# Side-chain swaps in a nanobody against HPr

The target was the phosphocarrier protein HPr from Clostridia.

Target sequence: MKKANVVIENETGLHARPATELAKLAMKYKCTINLIVNGKLIDARSPLMIMSAGIKNKTKLEIICEGENEEMALEDVKNFLENNIGG

Starting nanobody, numbered sequentially along the chain: DVQLVESGGGLVQPGGSLRLSCAASGFLSSQYEIGWFRQAPGKEREFIGSISAIGNIAFYAVSEKGRFTISRDNSKNTLYLQMNSLRPEDTAVYYCAAAKGLRSGGGQIYWGQGTLVTVSS

Folding the sequences together gives this model.
């Protein structure tokens, strides 16, 4: 199990488009990939669940990856959330 | 055009059960994650659960604790929400929602118009 903390710096947060992109990234891995947002457990493979979390600019969240290739999954998700949410 | 139509809402007594339906048209079920949300008066819209576009994976909000079950009938392109042991705090407008799957070109969410569930004595 590998964990990392992230602060969302993208001004529009994780709305529908980036939520779908994150889910696509998460589906590349066999391990579980969860986000903890304000105490809520979010499965990163579900765009609908991601959007339900109301993730906005400056939101603090924790990434938790557990299973096959968990280190690589964590790095990819962390990089996406920090640098590559897109426009 | 993607259209979602919820039905099955109504008045039910505490402890009762209700099954909601979401009839979907204008898309193939394998292209969309489809799920249920609800919104109680004065509260934010709340995720209940969904079924993924690929792999038929079900996702549930932890707070529902097995009282609610989502199922899909692909032959009718219909999603169901079975709600058991209903409580007054389950009173809300229940919405069906769909999000495009992995290879589709847009980050769009399609919403139904909602169906009202009232749990009261």
């Amino acid at each position: 199990m590998k964990k990392a903390n992230v602060v969302i710096e993208n001004e529009t947060g994780l709305h529908a488009r980036p939520a779908t992109e994150l889910a696509k990234l998460a589906m590349k891995y066999k391990c579980t990939i969860n986000l903890i947002v304000n105490g809520k457990l979010i499965d990163a493979r579900s765009p609908l669940m991601i959007m339900s979390a109301g993730i906005k600019n400056k939101t603090k969240l924790e990434i938790i990856c557990e299973g096959e290739n968990e280190e690589m999954a964590l790095e990819d998700v962390k990089n996406f959330l920090e640098n590559n949410i897109g426009g | 055009d993607v259209q979602l139509v919820e039905s099955g809402g109504g008045l039910v007594q505490p402890g009762g059960s209700l099954r909601l339906s979401c009839a979907a048209s204008g898309f193939l079920s394998s292209q969309y994650e489809i799920g249920w949300f609800r919104q109680a008066p004065g509260k934010e819209r709340e995720f209940i659960g969904s079924i993924s576009a690929i792999g038929n994976i079900a996702f549930y909000a932890v707070s529902e604790k097995g009282r609610f079950t989502i199922s899909r009938d692909n032959s009718k392109n219909t999603l169901y929400l079975q709600m058991n042991s209903l409580r007054p705090e389950d009173t809300a407008v229940y919405y069906c929602a769909a999000a495009k799957g992995l290879r589709s070109g847009g980050g769009q969410i399609y919403w139904g118009q909602g169906t009202l569930v009232t749990v009261s004595s």

All structures and changes in binding described here are computed predictions, and none was measured.

1. Gly35Trp + Ile109Phe gave a far poorer predicted binder than the starting nanobody, which remained the reference. Gly35 in CDR1 had only grazed target Leu48, while Ile109 in CDR3 had rested against target Leu48 and Met51. With both positions enlarged, the nanobody could not be placed reliably on HPr. Crowding was a plausible cause, but neither swap could be blamed individually.

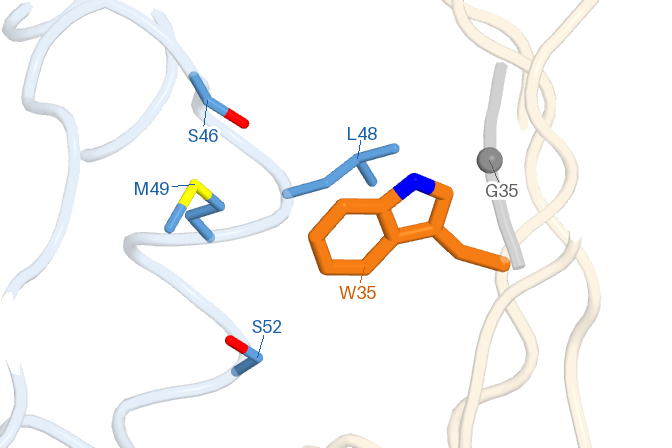
Gly35Trp is shown with target Ser46, Leu48, Met49 and Ser52, the old side chain in gray, the new one in orange and the target residues in blue. These views use one predicted model apiece and draw its polar contacts as dashes; the description keeps to bonds found in a majority of the models.

2. With Phe59Tyr, computed binding went down sharply. The CDR2 phenylalanine had lain against target Asp43, Arg45 and Ser46, whereas the tyrosine design had no dependable binding geometry. Tyrosine adds only a hydroxyl, so the site may have lacked room or a well-placed partner for that group, despite its polar surroundings.

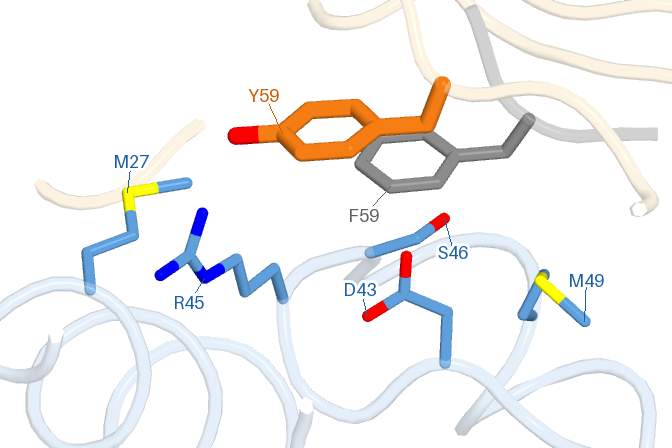
Phe59Tyr is shown with target Met27, Asp43, Arg45, Ser46 and Met49.

3. Ile109Met was predicted to be tolerated, with no real gain, and the reference kept its isoleucine. Methionine covered the same target residues, Leu48 and Met51. This greasy patch seemed to accept a flexible hydrophobic chain about as readily as a branched one of similar size.

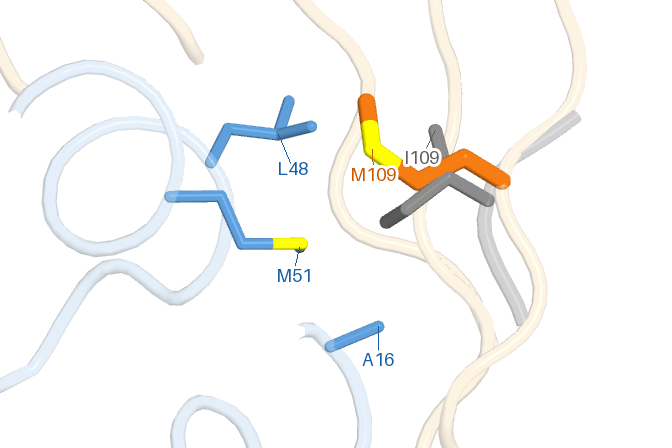
Ile109Met appears beside target Ala16, Leu48 and Met51.

4. Leu102Tyr left predicted affinity about the same and was not kept. Leucine in this CDR3 position had leaned on target Lys24, and tyrosine held that contact while also reaching target Met27. Touching more of the target was not enough in itself to improve the design.

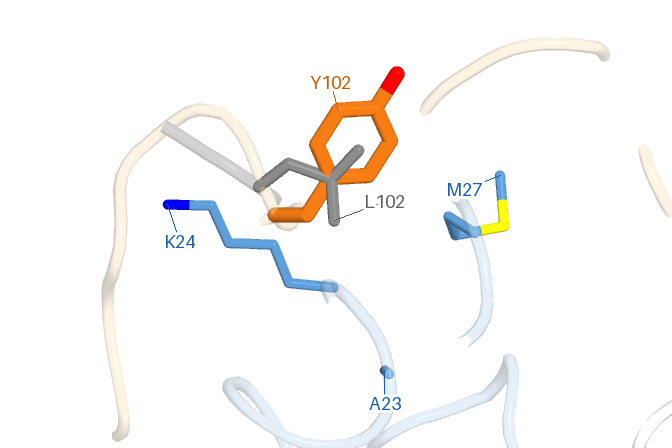
Leu102Tyr is drawn with target Ala23, Lys24 and Met27.

5. The Gln31Thr + Lys100Tyr design was expected to be a stronger binder and became the reference. Position 31 in CDR1 had no lasting contact with HPr before or after. In CDR3, Lys100 had brushed target Thr20, and the tyrosine made no persistent contact. The contacts therefore did not explain the gain, and the credit could not be divided between the swaps.

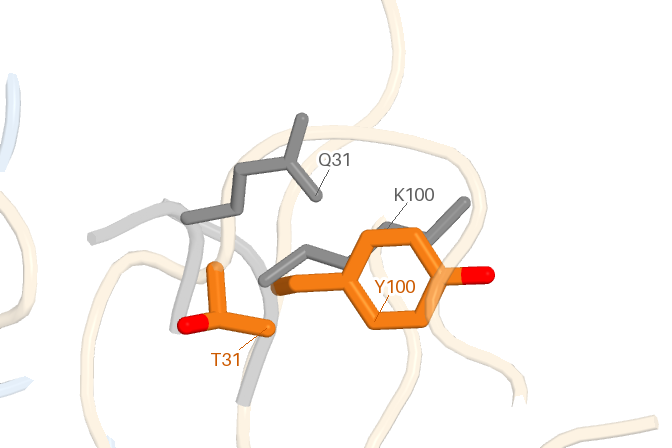
Gln31Thr + Lys100Tyr is shown, with no target residue near enough to draw.

6. Glu33Thr was predicted to be severely damaging. Glu33 in CDR1 had formed hydrogen bonds to target Ser46 and the backbone of target Leu48, and had nestled against both residues. With threonine, no convincing complex emerged. Threonine can form hydrogen bonds too, but it is shorter and uncharged, and probably could not stand in for the carboxylate.

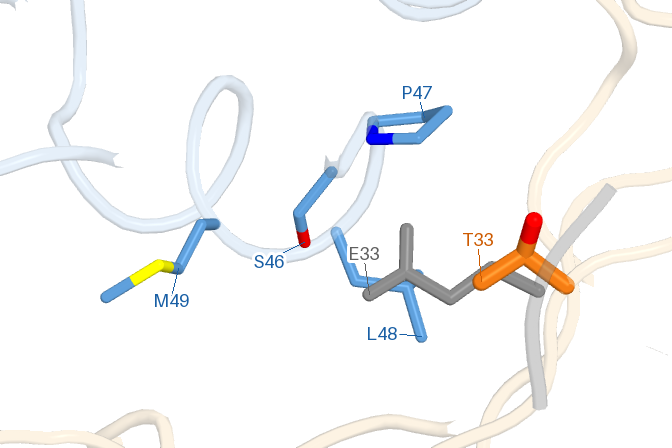
Glu33Thr is overlaid on the earlier design's pose, with target Ser46, Pro47, Leu48 and Met49.

7. Predicted affinity was lower with Ala97Ile. At the base of CDR3, alanine had scarcely reached target Leu48, while isoleucine pressed on both Leu48 and Met51, and the nanobody shifted. Its Phe37 picked up target Met51 and its Phe59 traded target Asp43 for Met49, while its Phe47 exchanged target Met49 for Ser52. Nanobody Glu33 also lost its hydrogen bond to the target Leu48 backbone. The added bulk apparently bought local contact at the cost of the wider fit.

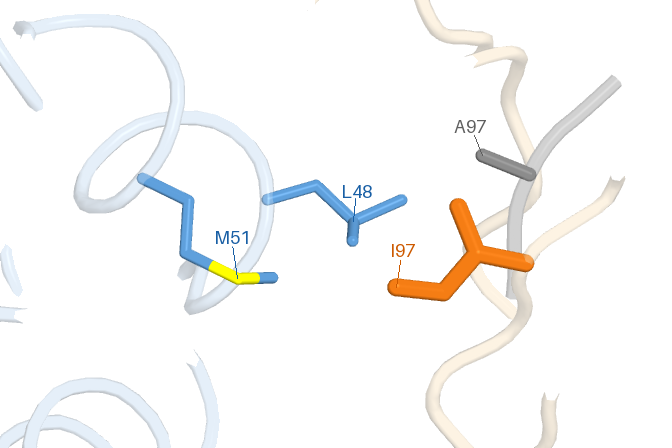
Ala97Ile is shown next to target Leu48 and Met51.

8. Gly35Trp, this time alone, again made a much poorer predicted binder. The light touch between glycine and target Leu48 gave way to a complex that could not be modelled with confidence. Tryptophan was thus enough to do the damage without Ile109Phe, probably because there was no space for it. The effect of Ile109Phe alone remained unknown.

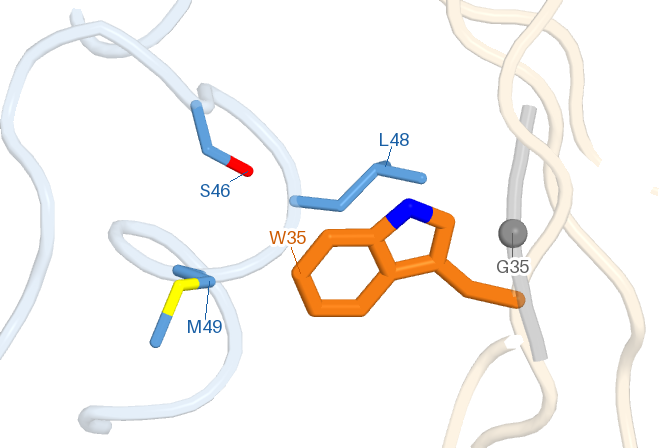
Gly35Trp is drawn with target Ser46, Leu48 and Met49.

9. After Ala58Leu, computed binding was essentially unchanged, and the reference stood. Neither side chain at this CDR2 position engaged HPr consistently. Elsewhere, nanobody Tyr32 gained contact with target Met27 and a hydrogen bond to the target Arg45 backbone, and nanobody Ala99 moved from target Leu48 to Pro47. These rearrangements brought no net benefit.

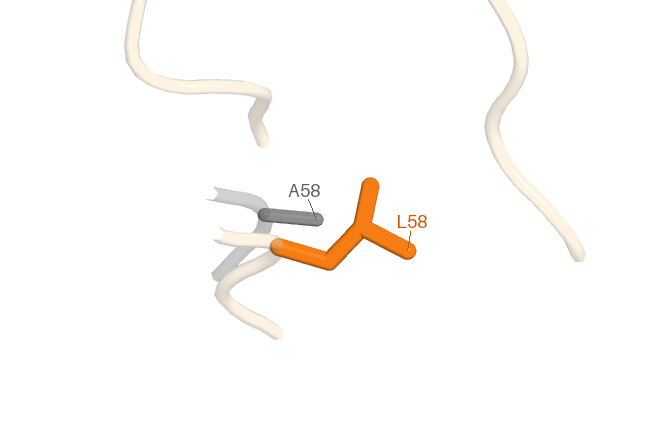
Ala58Leu is shown, with no target residue within drawing distance.

10. Gly35Met sent computed binding far down. Where glycine had just met target Leu48, methionine left the nanobody without a reliable placement. A flexible chain had now fared as badly as the rigid tryptophan ring, suggesting that the trouble at position 35 was added volume, whatever its shape.

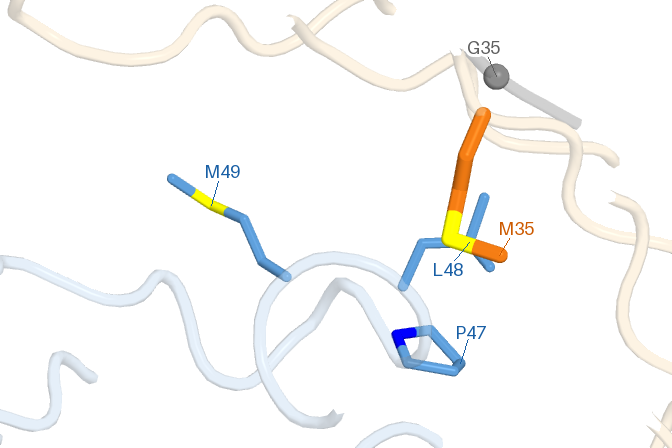
Gly35Met is superimposed on the earlier design's pose, with target Pro47, Leu48 and Met49.

11. Tyr32Trp + Glu33Val was expected to give a much weaker binder. In the reference, Tyr32 had rested on target Thr20, and Glu33 had hydrogen-bonded to target Ser46 and the Leu48 backbone. No trustworthy arrangement was found for the new design. Valine's side chain cannot make those bonds, so the result agreed with Glu33Thr, although the tryptophan may also have contributed.

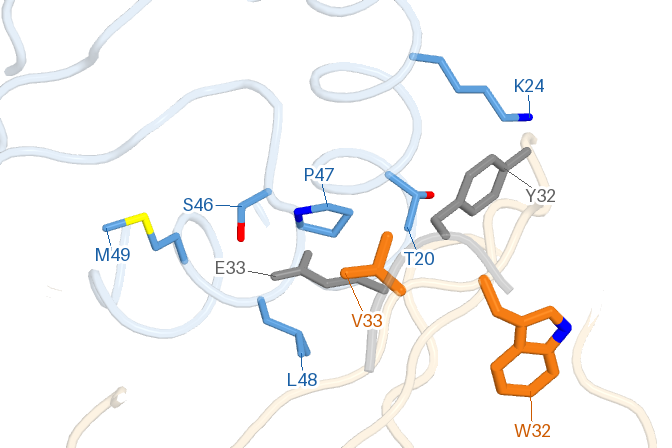
Tyr32Trp + Glu33Val is overlaid on the earlier design's pose, with target residues including Thr20, Ser46, Pro47 and Leu48.

12. Tyr32Thr was predicted to be tolerated but offered no advantage, so it was not carried forward. The smaller side chain gave up the contact with target Thr20 and found no steady replacement. This suggested that the tyrosine had been contributing little overall.

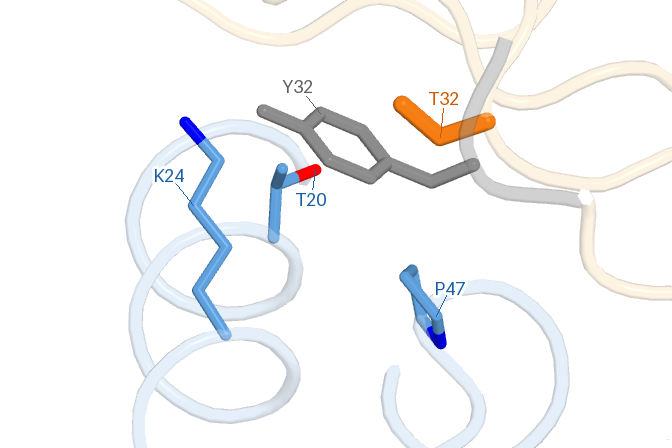
Tyr32Thr appears with target Thr20, Lys24 and Pro47.

13. With Tyr32Phe, predicted affinity was higher, and this design became the reference. Phenylalanine kept the contact with target Thr20 and added target Pro47 and Met51. Removing the hydroxyl probably let the ring settle against these nonpolar side chains without burying a polar group. That would also explain why tyrosine and threonine, neither of which engaged them, had been interchangeable.

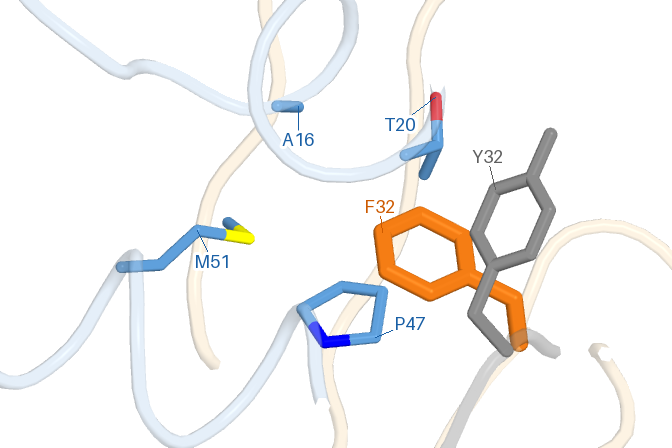
Tyr32Phe is shown with target Ala16, Thr20, Pro47 and Met51, the old binder overlaid on the new pose.

14. Phe32Arg produced a far poorer predicted binder. The ring's contacts with target Thr20, Pro47 and Met51 dwindled to a faint touch on Thr20. Lost packing may not have been the whole cause, since threonine had matched tyrosine with no steady contact at all. Placing a charge beside a largely nonpolar patch probably carried a further cost.

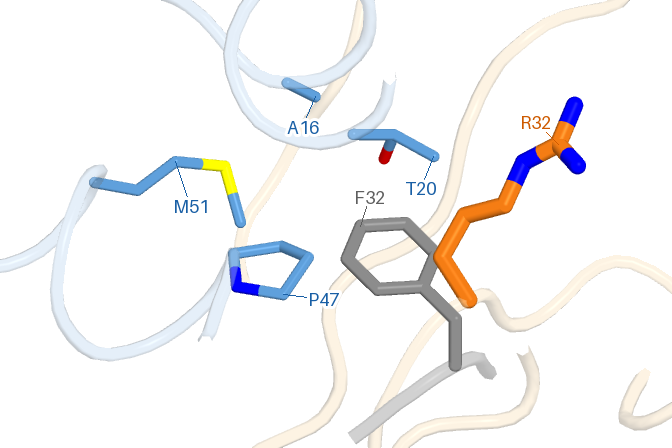
Phe32Arg is drawn with target Ala16, Thr20, Pro47 and Met51.

15. Ala97Trp was predicted to be highly damaging. Alanine had made only glancing contact with target Leu48, and the tryptophan design had no well-defined position on HPr. Together with Ala97Ile, this pointed to a size limit: a medium side chain displaced the nanobody, and a very large one seemed not to fit at all.

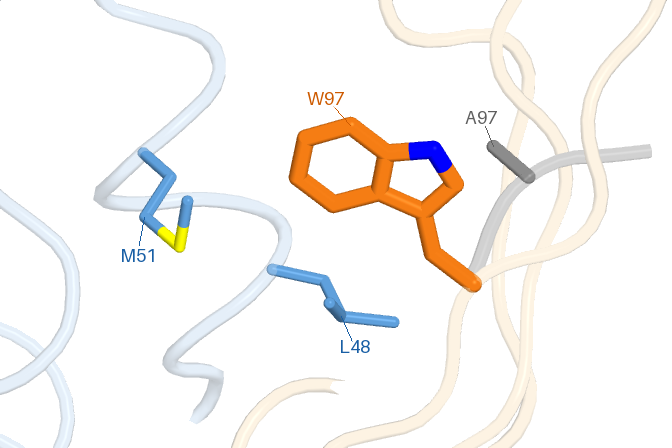
Ala97Trp is shown beside target Leu48 and Met51.

16. With Gln108Phe, computed binding went down. The CDR3 glutamine had lightly touched target Met51, whereas phenylalanine found no regular partner, and nanobody Phe32 lost its contact with target Pro47. The swap may have disturbed nearby packing while adding none of its own.

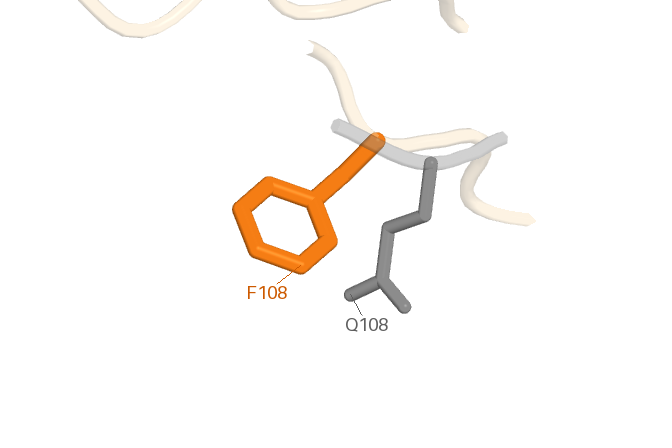
Gln108Phe is shown with the old binder overlaid on the new pose and no target residue close enough to draw.

17. Ala99Asn was predicted to be advantageous and was kept. Like alanine, the CDR3 asparagine sat against target Leu48, but it also formed a hydrogen bond to target Thr20. Further hydrogen bonds appeared from nanobody Ser50 to target Ser46, and from the backbones of nanobody Ser104 and Gly107 to target Lys24 and Thr20, respectively. Nanobody Phe32 again lost target Pro47, but here the new polar contacts apparently outweighed the loss.

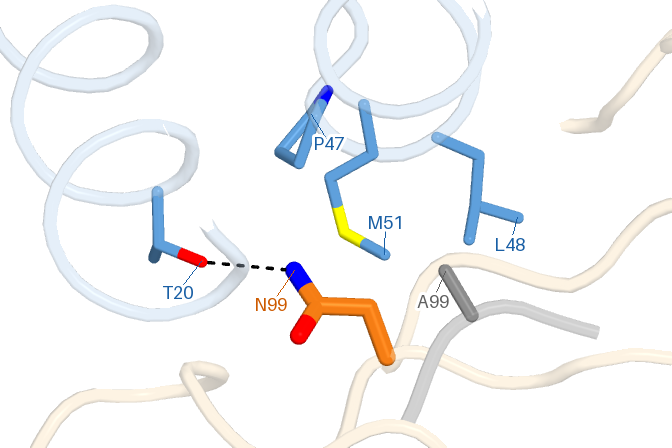
Ala99Asn appears with target Thr20, Pro47, Leu48 and Met51.

The best design was this last reference, carrying Gln31Thr + Tyr32Phe + Ala99Asn + Lys100Tyr. It was expected to be a much stronger binder than the starting nanobody, although confidence in its modelled interface was only moderate.

Final sequence: DVQLVESGGGLVQPGGSLRLSCAASGFLSSTFEIGWFRQAPGKEREFIGSISAIGNIAFYAVSEKGRFTISRDNSKNTLYLQMNSLRPEDTAVYYCAANYGLRSGGGQIYWGQGTLVTVSS

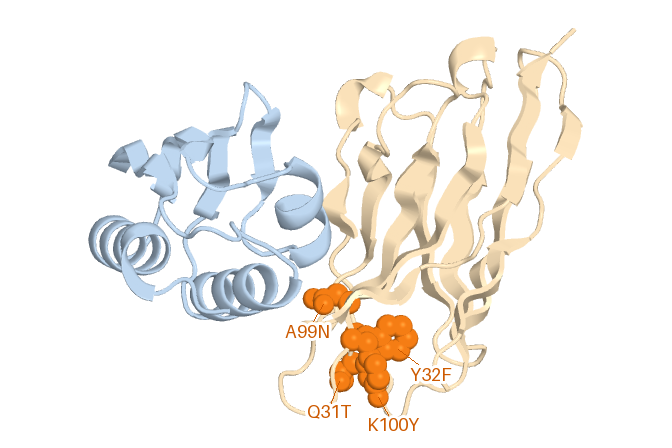
The whole final complex is shown with the target in pale blue, the binder in pale orange and the side chains that differ from the start as orange spheres.

Against this target, the predictions favored hydrophobic cover for the helical surface around HPr Leu48. In the final model, framework Phe37 and Phe47 both lay against target Leu48 and Ser52, with Phe47 also reaching Met49. Nanobody Phe59 spanned target Asp43, Arg45, Ser46 and Met49, while Ile57 met target Met27. Ile109 covered target Ala16 and Met51, and methionine had been an acceptable substitute there.

They also favored well-placed hydrogen bonds around that patch. On the nanobody, these came from glutamate at 33, reaching target Ser46 and the Leu48 backbone, and from asparagine at 99, reaching target Thr20, with support from Ser50 and the CDR3 backbone. Phenylalanine was the best residue tried at nanobody position 32, though it was not among the main contacts of the final model. Thr31 and Tyr100 were favored as a pair, for reasons the contacts did not reveal.

The predictions argued against adding bulk at nanobody positions 35 and 97, where glycine and alanine seemed to leave room for target Leu48. They also disfavored a shorter, uncharged replacement for Glu33, a hydroxyl on Phe59, arginine at 32 and phenylalanine at 108. The preferred binder kept small residues close to target Leu48, hydrophobic side chains around it, and polar groups within reach of target Ser46 and Thr20.